# Recognition of a calcineurin-like phosphoesterase by a nanobody

The target is a calcineurin-like phosphoesterase domain-containing protein from the TACK group, and the binder is a nanobody. Residues are numbered sequentially along each chain as shown.

Target sequence: MVGLKVLALSDIHRSVYMVKKALEFAAANALEVVTCSGDFQSLEAIKVLSGFKGKVFAVPGNMDGGEELEALEEAGVSLHGKVAEHGGFLFAGAGALNFKWALQAVTSQLNNIEPNKFVFITHYPPKDSKVDVAFNLAHVGSSSVREFIESYRPAVCLCGHIHEARGVDWLGETLLVNPGPLARGYAAIVDVAKRQAELIEVGTLE

Starting binder sequence: DVQLQASGGGSVQAGGSLRLSCVASQNIFALALVGWYRQVPGSQRERVALIQFDYKDYAGSVEGRFTISRDNAKNSIYLQMNNLKPEDSAVYYCRAIGFNQYWGQGTQVTVSS

Predicted complex (target, then binder):
Amino acid sequence: MVGLKVLALSDIHRSVYMVKKALEFAAANALEVVTCSGDFQSLEAIKVLSGFKGKVFAVPGNMDGGEELEALEEAGVSLHGKVAEHGGFLFAGAGALNFKWALQAVTSQLNNIEPNKFVFITHYPPKDSKVDVAFNLAHVGSSSVREFIESYRPAVCLCGHIHEARGVDWLGETLLVNPGPLARGYAAIVDVAKRQAELIEVGTLE
Amino acid sequence: DVQLQASGGGSVQAGGSLRLSCVASQNIFALALVGWYRQVPGSQRERVALIQFDYKDYAGSVEGRFTISRDNAKNSIYLQMNNLKPEDSAVYYCRAIGFNQYWGQGTQVTVSS
Repeated sequence: MVGLKVLALSDIHRSVYMVKKALEFAAANALEVVTCSGDFQSLEAIKVLSGFKGKVFAVPGNMDGGEELEALEEAGVSLHGKVAEHGGFLFAGAGALNFKWALQAVTSQLNNIEPNKFVFITHYPPKDSKVDVAFNLAHVGSSSVREFIESYRPAVCLCGHIHEARGVDWLGETLLVNPGPLARGYAAIVDVAKRQAELIEVGTLE
Repeated sequence: DVQLQASGGGSVQAGGSLRLSCVASQNIFALALVGWYRQVPGSQRERVALIQFDYKDYAGSVEGRFTISRDNAKNSIYLQMNNLKPEDSAVYYCRAIGFNQYWGQGTQVTVSS
């Protein structure tokens, strides 16, 4: 199977500068797909991200509201509550705005999908993993995200939210990736077919 | 071709109520981000309310007074407008956003003192 590499982003927190750096990195490294697991908090950041010539898939985070949701949908990059095909893989997404309904919408679209043949993009990490550990060592992820992964077994889950839990883990055969906040220059390159991730930095803080 | 048809506008006194309807010619509202916008002559259209699935978002100026809802069986969305104020006077448009974007024809709402 031909590999599919994704530049995975999350937790933009208004940093238009770092979005520009991430897109420059994607172009320089011939990465055709960029994902964002939410917390944009900037309509300009969404506009810049949506201008990437390759494929963009994004979901809203918990700090995003109706304005960010509208901008993502208008730009045609929202995966919130949707399933889309690209590069021989399915991508499904459920962001933080009314997550339960978005997840149910995704589930209703996943007919006849073989486990381990799709990428799940969400904001909250699955509970009880290395990617949901807060500074106080508590596991603060989502039980619903964990249950979805256990039931539908995506190849990769791209999440965010818990900045200090930047990293990689496994839940069964699903690769979990929390790229860390792009606001601090953090991102990840994910090879979906190989279920491998490389944590990277795309620029210096400003 | 998908067409959106907005209706239900009219004239009311301040404090009154109106219910706007928007009917789609095809079943497009179930997964789309759908909303109501309004425009006063000389101004840009402004967002009034949005709905996607059961997520709803309102402009601050109408929160608590307006309610957006959807009836997928009738291919329709609604805007219940209560406690209307003169500043709510505008042409109201419905919109559906997905891969394609669709606008309805406007319906005039006029609120007198």

Structures and changes in binding are alike computed here; none has been measured.

## Phe53Tyr, Asp54Glu, Tyr55Glu and Ile97Gln

Three of these substitutions fall in the binder's CDR2 and one in CDR3. In the starting design, Phe53 lies against the target's Gly81, Ala102 and Ala105. Asp54 hydrogen-bonds to Trp101 and rests on it. Tyr55 hydrogen-bonds to the backbone of Gly66 and covers Gly66, Leu69, Leu97 and Asn98, while Ile97 sits against Glu73 and Glu74.

Carrying all four, the binder is predicted to form a much weaker interaction with the target than the starting design does. The model finds no reliable placement, so new contacts cannot be read. One plausible factor is Glu55, which puts a charge where an aromatic ring met the target's leucines, but the four changes are not separated. The starting design remains the working design.

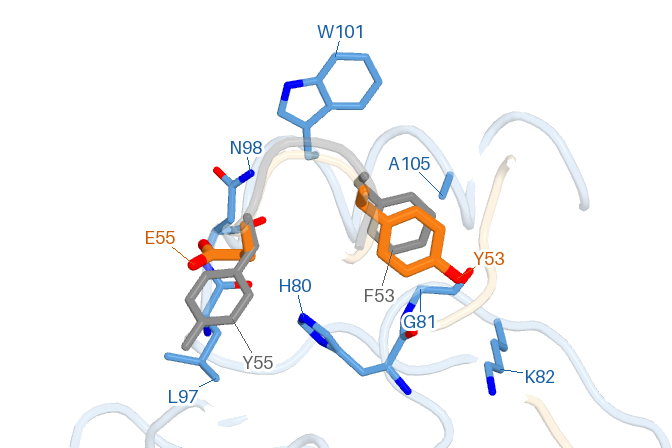
Phe53Tyr and Tyr55Glu, with the variant laid onto the earlier design's pose; old side chains are gray, new ones orange, and target residues, including Leu97, Trp101 and Ala105, blue. In every panel, a dashed line is a polar contact in that particular model; the text goes by what most predictions agree on, which may be fewer bonds.

## Phe53Gly and Asn100Gly

Phe53 again starts against the target's Gly81, Ala102 and Ala105. Asn100, in CDR3, has no steady contact with the target.

Think of this pair as a large predicted upgrade to binding. Gly53 makes only slight contact with Asn98 and Trp101, and Gly100 still makes none. Elsewhere, the binder's Leu31 reaches Ala105, Arg47 forms a salt bridge with Glu67, and the backbone of Gln52 hydrogen-bonds to Asn98. In exchange, Gln52 loses a hydrogen bond to Glu73, and Asp54 loses its contacts with Trp101. Removing the bulky ring may let neighboring residues resettle, though the contacts do not fully explain so large a gain, and the two glycines are not tested apart. Both are carried forward.

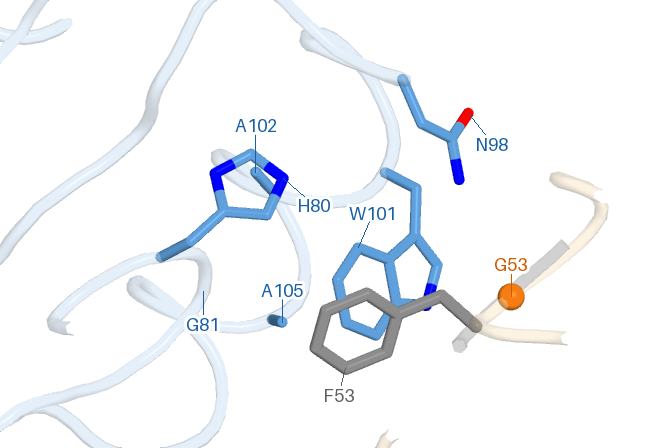
Phe53Gly, with target residues including Asn98, Trp101 and Ala105.

## Gln52Leu and Asp57Glu

Both positions are in CDR2. Gln52 hydrogen-bonds through its backbone to the target's Asn98, and its side chain lies on Trp101. Asp57 rests against Gly66.

Gln52Leu with Asp57Glu: no real change in predicted binding. Leu52 keeps both contacts of its predecessor, and Glu57 gains a hydrogen bond to the backbone of Gly66. Against that, Tyr55 loses its own hydrogen bond to the same backbone, Leu33 loses contact with Glu73, and Arg47 loses its salt bridge with Glu67. The gains and losses plausibly offset each other. The working design stays as it was, with Gln52 and Asp57.

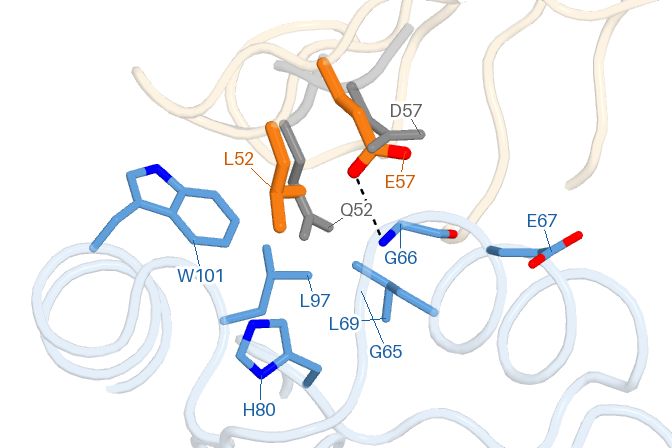
Gln52Leu and Asp57Glu, with target residues including Gly66, Leu97 and Trp101.

## Leu50Lys, Gln52Thr, Tyr55Ile and Asp57Thr

These four substitutions span CDR2. Leu50 sits against the target's Gly66 and Glu70. Gln52 holds Asn98 through its backbone and covers Trp101. Tyr55 hydrogen-bonds to the backbone of Gly66 and spreads over Gly66, Leu69, Leu97 and Asn98, and Asp57 touches Gly66.

Consider the four together. Relative to the working design, the binder's predicted affinity for the target is greatly lowered. No dependable pose emerges to show what replaces the old contacts. Isoleucine at 55 lacks the aromatic ring, which may contribute, but the blame cannot be divided. None of the four is kept.

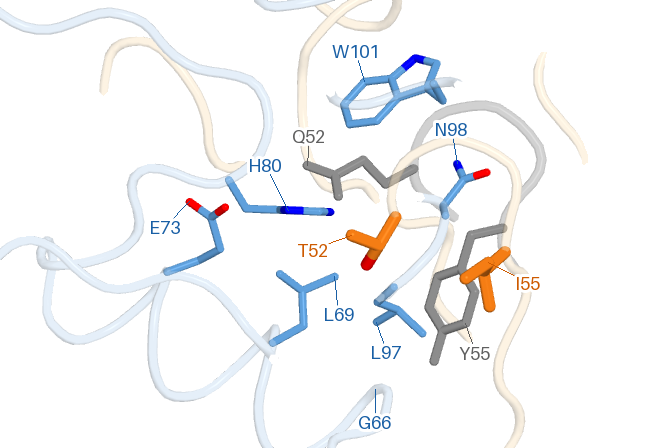
Gln52Thr and Tyr55Ile, with the variant laid onto the earlier design's pose, near target residues including Leu69, Leu97 and Trp101.

## Leu33His, Tyr55Phe, Arg95Leu and Gly98Arg

Here the substitutions touch all three CDRs. Leu33 rests on the target's Leu69, Glu70 and Glu73, and Tyr55 makes its hydrogen bond to Gly66 along with its broad contact. Arg95 forms salt bridges with Glu70 and Glu74, while the backbone of Gly98 hydrogen-bonds to Lys82.

The complex formed by the target and the binder bearing these four is likely much looser than with the working design, according to the prediction. Its geometry is too uncertain to interpret. Arg95Leu removes a positive charge that faced two acidic residues, a likely cost, although the other three changes may matter as much. The working design is unchanged.

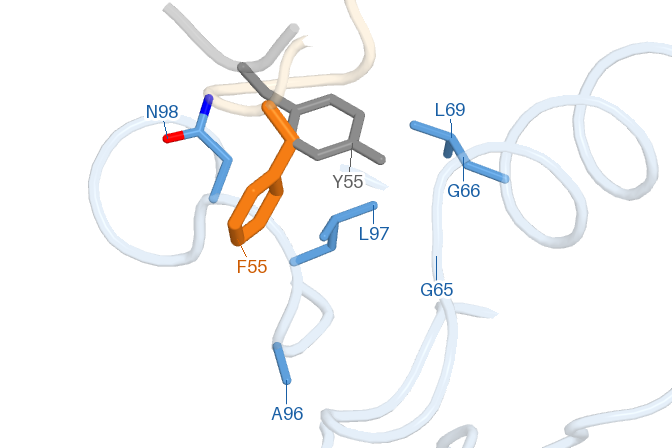
Tyr55Phe, with the variant laid onto the earlier design's pose, near target residues including Gly66, Leu69 and Leu97.

## Leu31Val, Gln52Lys, Asp54Asn and Asp57Tyr

Leu31, in CDR1, lies against the target's Ala105 and Gln109. Gln52 keeps its backbone hydrogen bond to Asn98 and its contact with Trp101. Asp54 only grazes Asn98, and Asp57 rests on Gly66.

Carrying these four, the binder is predicted to form a far weaker interaction with the target than the working design does. This time the new contacts are visible. Lys52 gains a salt bridge with Glu73 and touches Leu69, His80 and Trp101, but it also comes close to the target's Lys82. That like charge may undercut the salt bridge. Val31 keeps only a slight contact with Trp101, Asn54 remains marginal, and Tyr57 still meets Gly66. Gly98 and Phe99 both lose Lys82. All four substitutions are dropped.

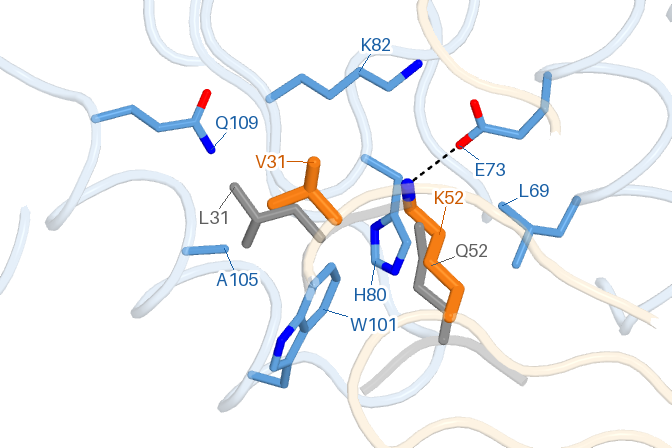
Gln52Lys and Leu31Val, with target residues including Glu73, Lys82, Trp101 and Ala105.

## Leu33Phe, Gln52Leu, Asp57Glu and Ile97Leu

Leu33 meets the target's Leu69, Glu70 and Glu73, and Ile97 meets Glu73. Gln52 and Asp57 have the contacts already described, with Asn98 and Trp101 for the first and Gly66 for the second.

Think of this set as a predicted upgrade to binding. Phe33 lies on Leu69 and Glu70, and Leu97 reaches both Glu73 and Glu74. Leu52 preserves the old contacts, and Glu57 hydrogen-bonds to the backbone of Gly66. Tyr55 loses its contacts with Gly66, and Arg47 exchanges its salt bridge with Glu67 for contact with Glu70. Since Gln52Leu and Asp57Glu alone leave the prediction level, the gain appears to need Leu33Phe, Ile97Leu or both; a larger hydrophobic surface on Leu69 is one plausible source. All four join the working design.

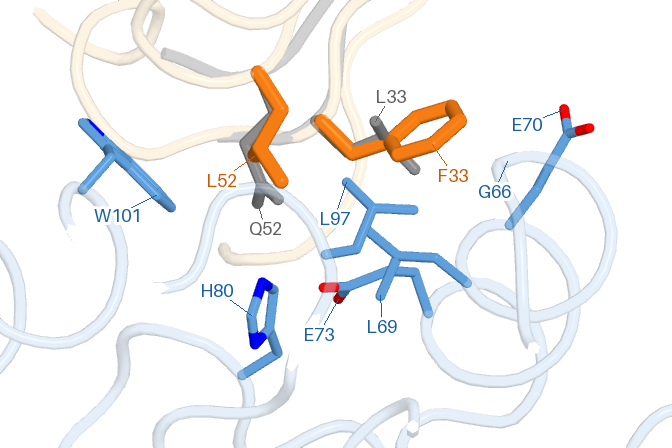
Gln52Leu and Leu33Phe, with target residues including Leu69, Glu70 and Trp101.

## Leu50Val and Leu52Ser

Leu50 now makes only slight contact with the target's Gly66. Leu52 hydrogen-bonds through its backbone to Asn98 and covers Trp101.

Leu50Val with Leu52Ser: a much worse binder, by prediction. Val50 has no steady contact. Ser52 keeps the backbone hydrogen bond but leaves Trp101, as might be expected of a small, polar side chain. Tyr55 regains Gly66, yet Leu31 loses Ala105, Asp54 loses a hydrogen bond to Asn98, and Arg47 loses Glu70. Leu50 and Leu52 are retained.

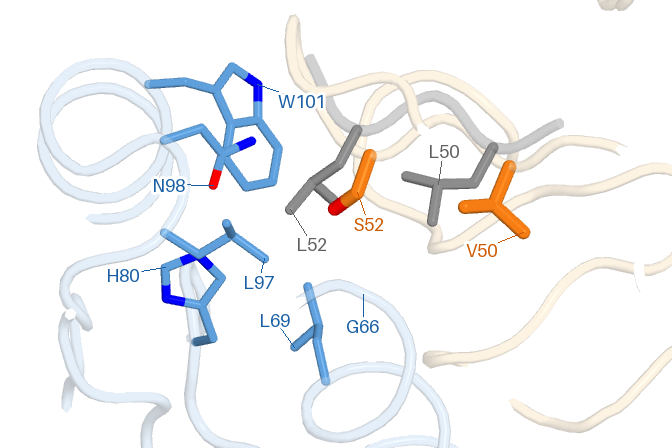
Leu52Ser and Leu50Val, with target residues including Gly66, Asn98 and Trp101.

## Leu52Met, Tyr55Met, Leu97His and Gln101His

Leu52 holds the target's Asn98 and Trp101, and Tyr55 covers Leu97 and Asn98. In CDR3, the binder's Leu97 lies against Glu73 and Glu74, and Gln101 hydrogen-bonds to the backbone of Glu74.

Consider these four. Relative to the working design, the predicted affinity of this binder for the target is lowered by a wide margin. The modelled arrangement is not trustworthy enough to assign contacts. Histidine is more polar than the leucine it replaces at 97, which may hurt there, but no substitution is isolated. The working design stands.

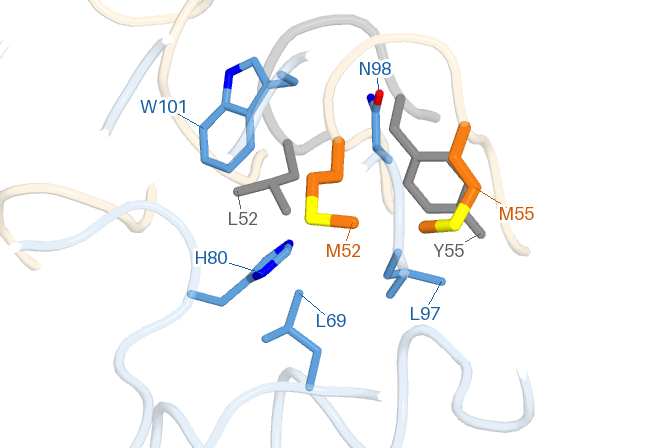
Leu52Met and Tyr55Met, with target residues including Leu97, Asn98 and Trp101.

## Leu52Glu, Gly53Ser, Gly98Ala and Phe99Tyr

Leu52 keeps its place at the target's Asn98 and Trp101, and Gly53 brushes the same two residues. In CDR3, the backbone of Gly98 hydrogen-bonds to Lys82, and Phe99 lies against that lysine.

The complex formed by the target and the binder bearing these four is likely far looser than with the working design, as computed. Again, the pose is too doubtful to read. Glu52 places a negative charge where a hydrophobic side chain covered Trp101, a plausible part of the loss. None of the changes is adopted.

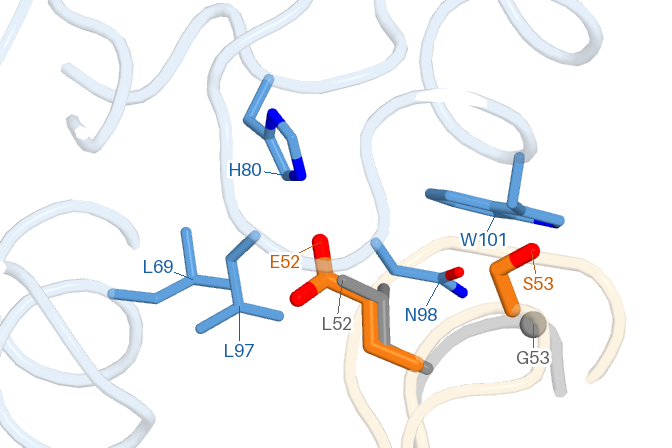
Leu52Glu and Gly53Ser, with the variant laid onto the earlier design's pose, near target residues including Asn98 and Trp101.

## Ala30Gly, Ala32Ser, Val34Thr and Gln101Glu

Three positions are in CDR1. Ala30 has slight contact with the target's Trp101, whereas Ala32 and Val34 have no steady contact. Gln101, in CDR3, hydrogen-bonds to the backbone of Glu74.

Carrying this set, the binder is predicted to form a stronger interaction with the target than the working design does. Gly30 now hydrogen-bonds through its backbone to Trp101, and Leu52 adds contact with the target's Leu97. Ser32 and Thr34 remain without contacts, Glu101 loses the hydrogen bond, and Arg47 loses contact with Glu70. The two new contacts may outweigh these losses, but the share of each substitution is unknown. All four are carried forward.

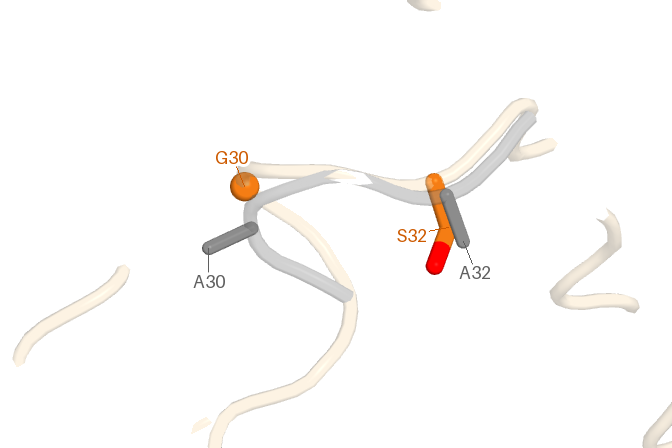
Ala30Gly and Ala32Ser, with no target residue close enough to be drawn.

## Gly30Phe, Phe33Tyr, Tyr55Leu and Glu57Leu

Gly30 hydrogen-bonds through its backbone to the target's Trp101. Phe33 rests on Leu69 and Glu70, Tyr55 on Leu97 and Asn98, and Glu57 hydrogen-bonds to the backbone of Gly66.

Think of these four as a large predicted downgrade to binding. Phe30 keeps the backbone hydrogen bond and adds contact with Trp101, while Tyr33 and Leu55 touch the same residues as before. Leu57, however, barely reaches Gly66, Leu52 loses the target's Leu97, and Asp54 loses its hydrogen bond to Asn98. A leucine side chain cannot hydrogen-bond, which probably accounts for the loss at 57, though not clearly for the size of the drop. The working design keeps its residues.

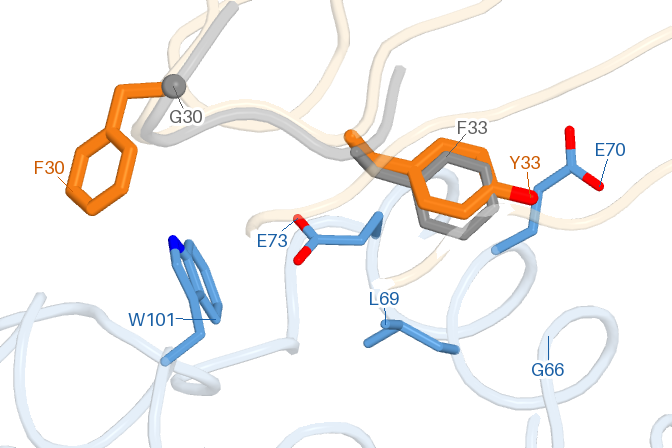
Phe33Tyr and Gly30Phe, with target residues including Leu69, Glu70 and Trp101.

## Leu52Pro and Arg95Lys

Leu52 covers the target's Leu97 and Trp101 and hydrogen-bonds through its backbone to Asn98. Arg95 forms salt bridges with Glu70 and Glu74.

Leu52Pro with Arg95Lys: a far worse binder, by prediction. No firm pose shows the new contacts. Proline restricts the backbone, which may disturb position 52, where the backbone itself holds the target. Lysine preserves the positive charge at 95, but its separate effect is unknown. Both substitutions are set aside.

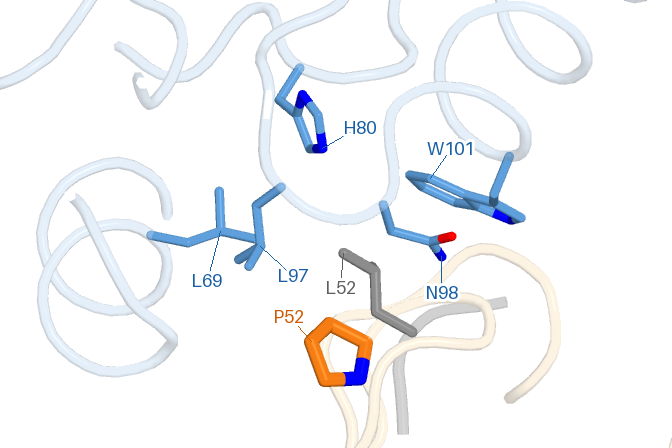
Leu52Pro, with target residues including Leu97, Asn98 and Trp101.

## Leu50Ala, Asp54Phe, Tyr55Asp and Glu57Gln

Leu50 grazes the target's Gly66, and Asp54 hydrogen-bonds to Asn98. Tyr55 covers Leu97 and Asn98, and Glu57 hydrogen-bonds to the backbone of Gly66.

Consider the four substitutions. Relative to the working design, the binder's predicted affinity for the target is severely lowered. The model offers no secure view of the altered interface. Phenylalanine's side chain cannot replace the hydrogen bond made by Asp54, a likely contribution among several possible ones. The working design is unaltered.

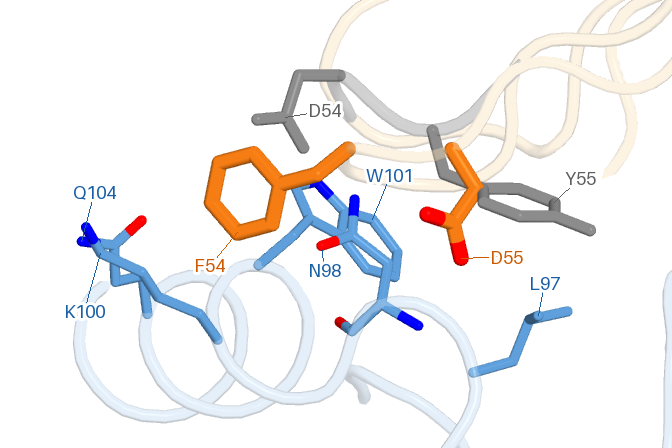
Tyr55Asp and Asp54Phe, with the variant laid onto the earlier design's pose, near target residues including Leu97, Asn98 and Trp101.

## Leu31Thr, Phe33Tyr, Glu57Trp and Gly98His

Leu31 rests on the target's Ala105, and Phe33 on Leu69 and Glu70. Glu57 hydrogen-bonds to the backbone of Gly66, and the backbone of Gly98 does so to Lys82.

The complex formed by the target and the binder bearing these four is likely much looser than with the working design, the model suggests. Its contacts cannot be established with confidence. Threonine is smaller and more polar than leucine, so it may cover Ala105 less well, but the effects remain entangled. The four are not carried forward.

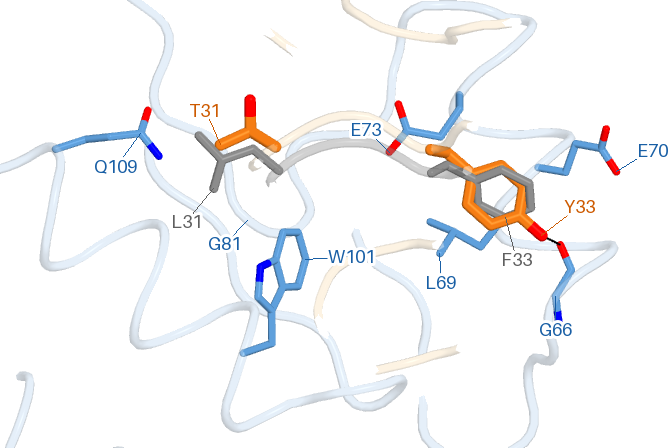
Phe33Tyr and Leu31Thr, with target residues including Leu69, Glu70 and Trp101.

## The best design

The best design is therefore the one completed by Ala30Gly, Ala32Ser, Val34Thr and Gln101Glu, on top of Leu33Phe, Gln52Leu, Phe53Gly, Asp57Glu, Ile97Leu and Asn100Gly. Its predicted binding is far better than the starting design's.

Final binder sequence: DVQLQASGGGSVQAGGSLRLSCVASQNIFGLSFTGWYRQVPGSQRERVALILGDYKEYAGSVEGRFTISRDNAKNSIYLQMNNLKPEDSAVYYCRALGFGEYWGQGTQVTVSS

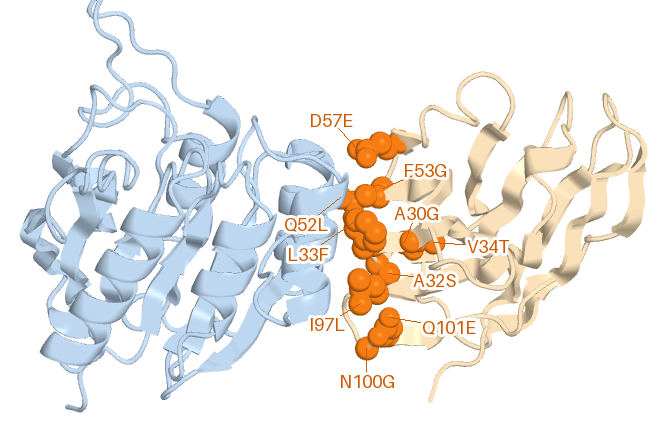
The whole final complex, with the target pale blue, the binder pale orange, and the side chains that differ from the start shown as orange spheres.

## What this target wants from a binder

The predictions favor a hydrophobic center flanked by charge. Leucine at 31 and 52 and phenylalanine at 33 suit the target's Ala105, Leu97, Trp101 and Leu69. Tyrosine at 55 belongs to the same surface: every set that replaces it fares far worse, though never in isolation. At 97, leucine or isoleucine looks preferable to a polar side chain.

Toward the target's Glu70 and Glu74, arginine at 95 is the favored partner; even lysine appears only in a much weaker pair. Aspartate at 54 and an acidic residue at 57 are best kept, the latter as glutamate for its hydrogen bond to the backbone of Gly66.

Glycine is favored at 53, where bulk seems unhelpful, and at 98, whose backbone meets Lys82. Glycine at 30 is promising but untested alone. The main things to avoid are charge or proline at 52, and polar replacements at 31 or 33. Most of these lessons come from grouped substitutions, so they are best held as preferences until single changes are tested.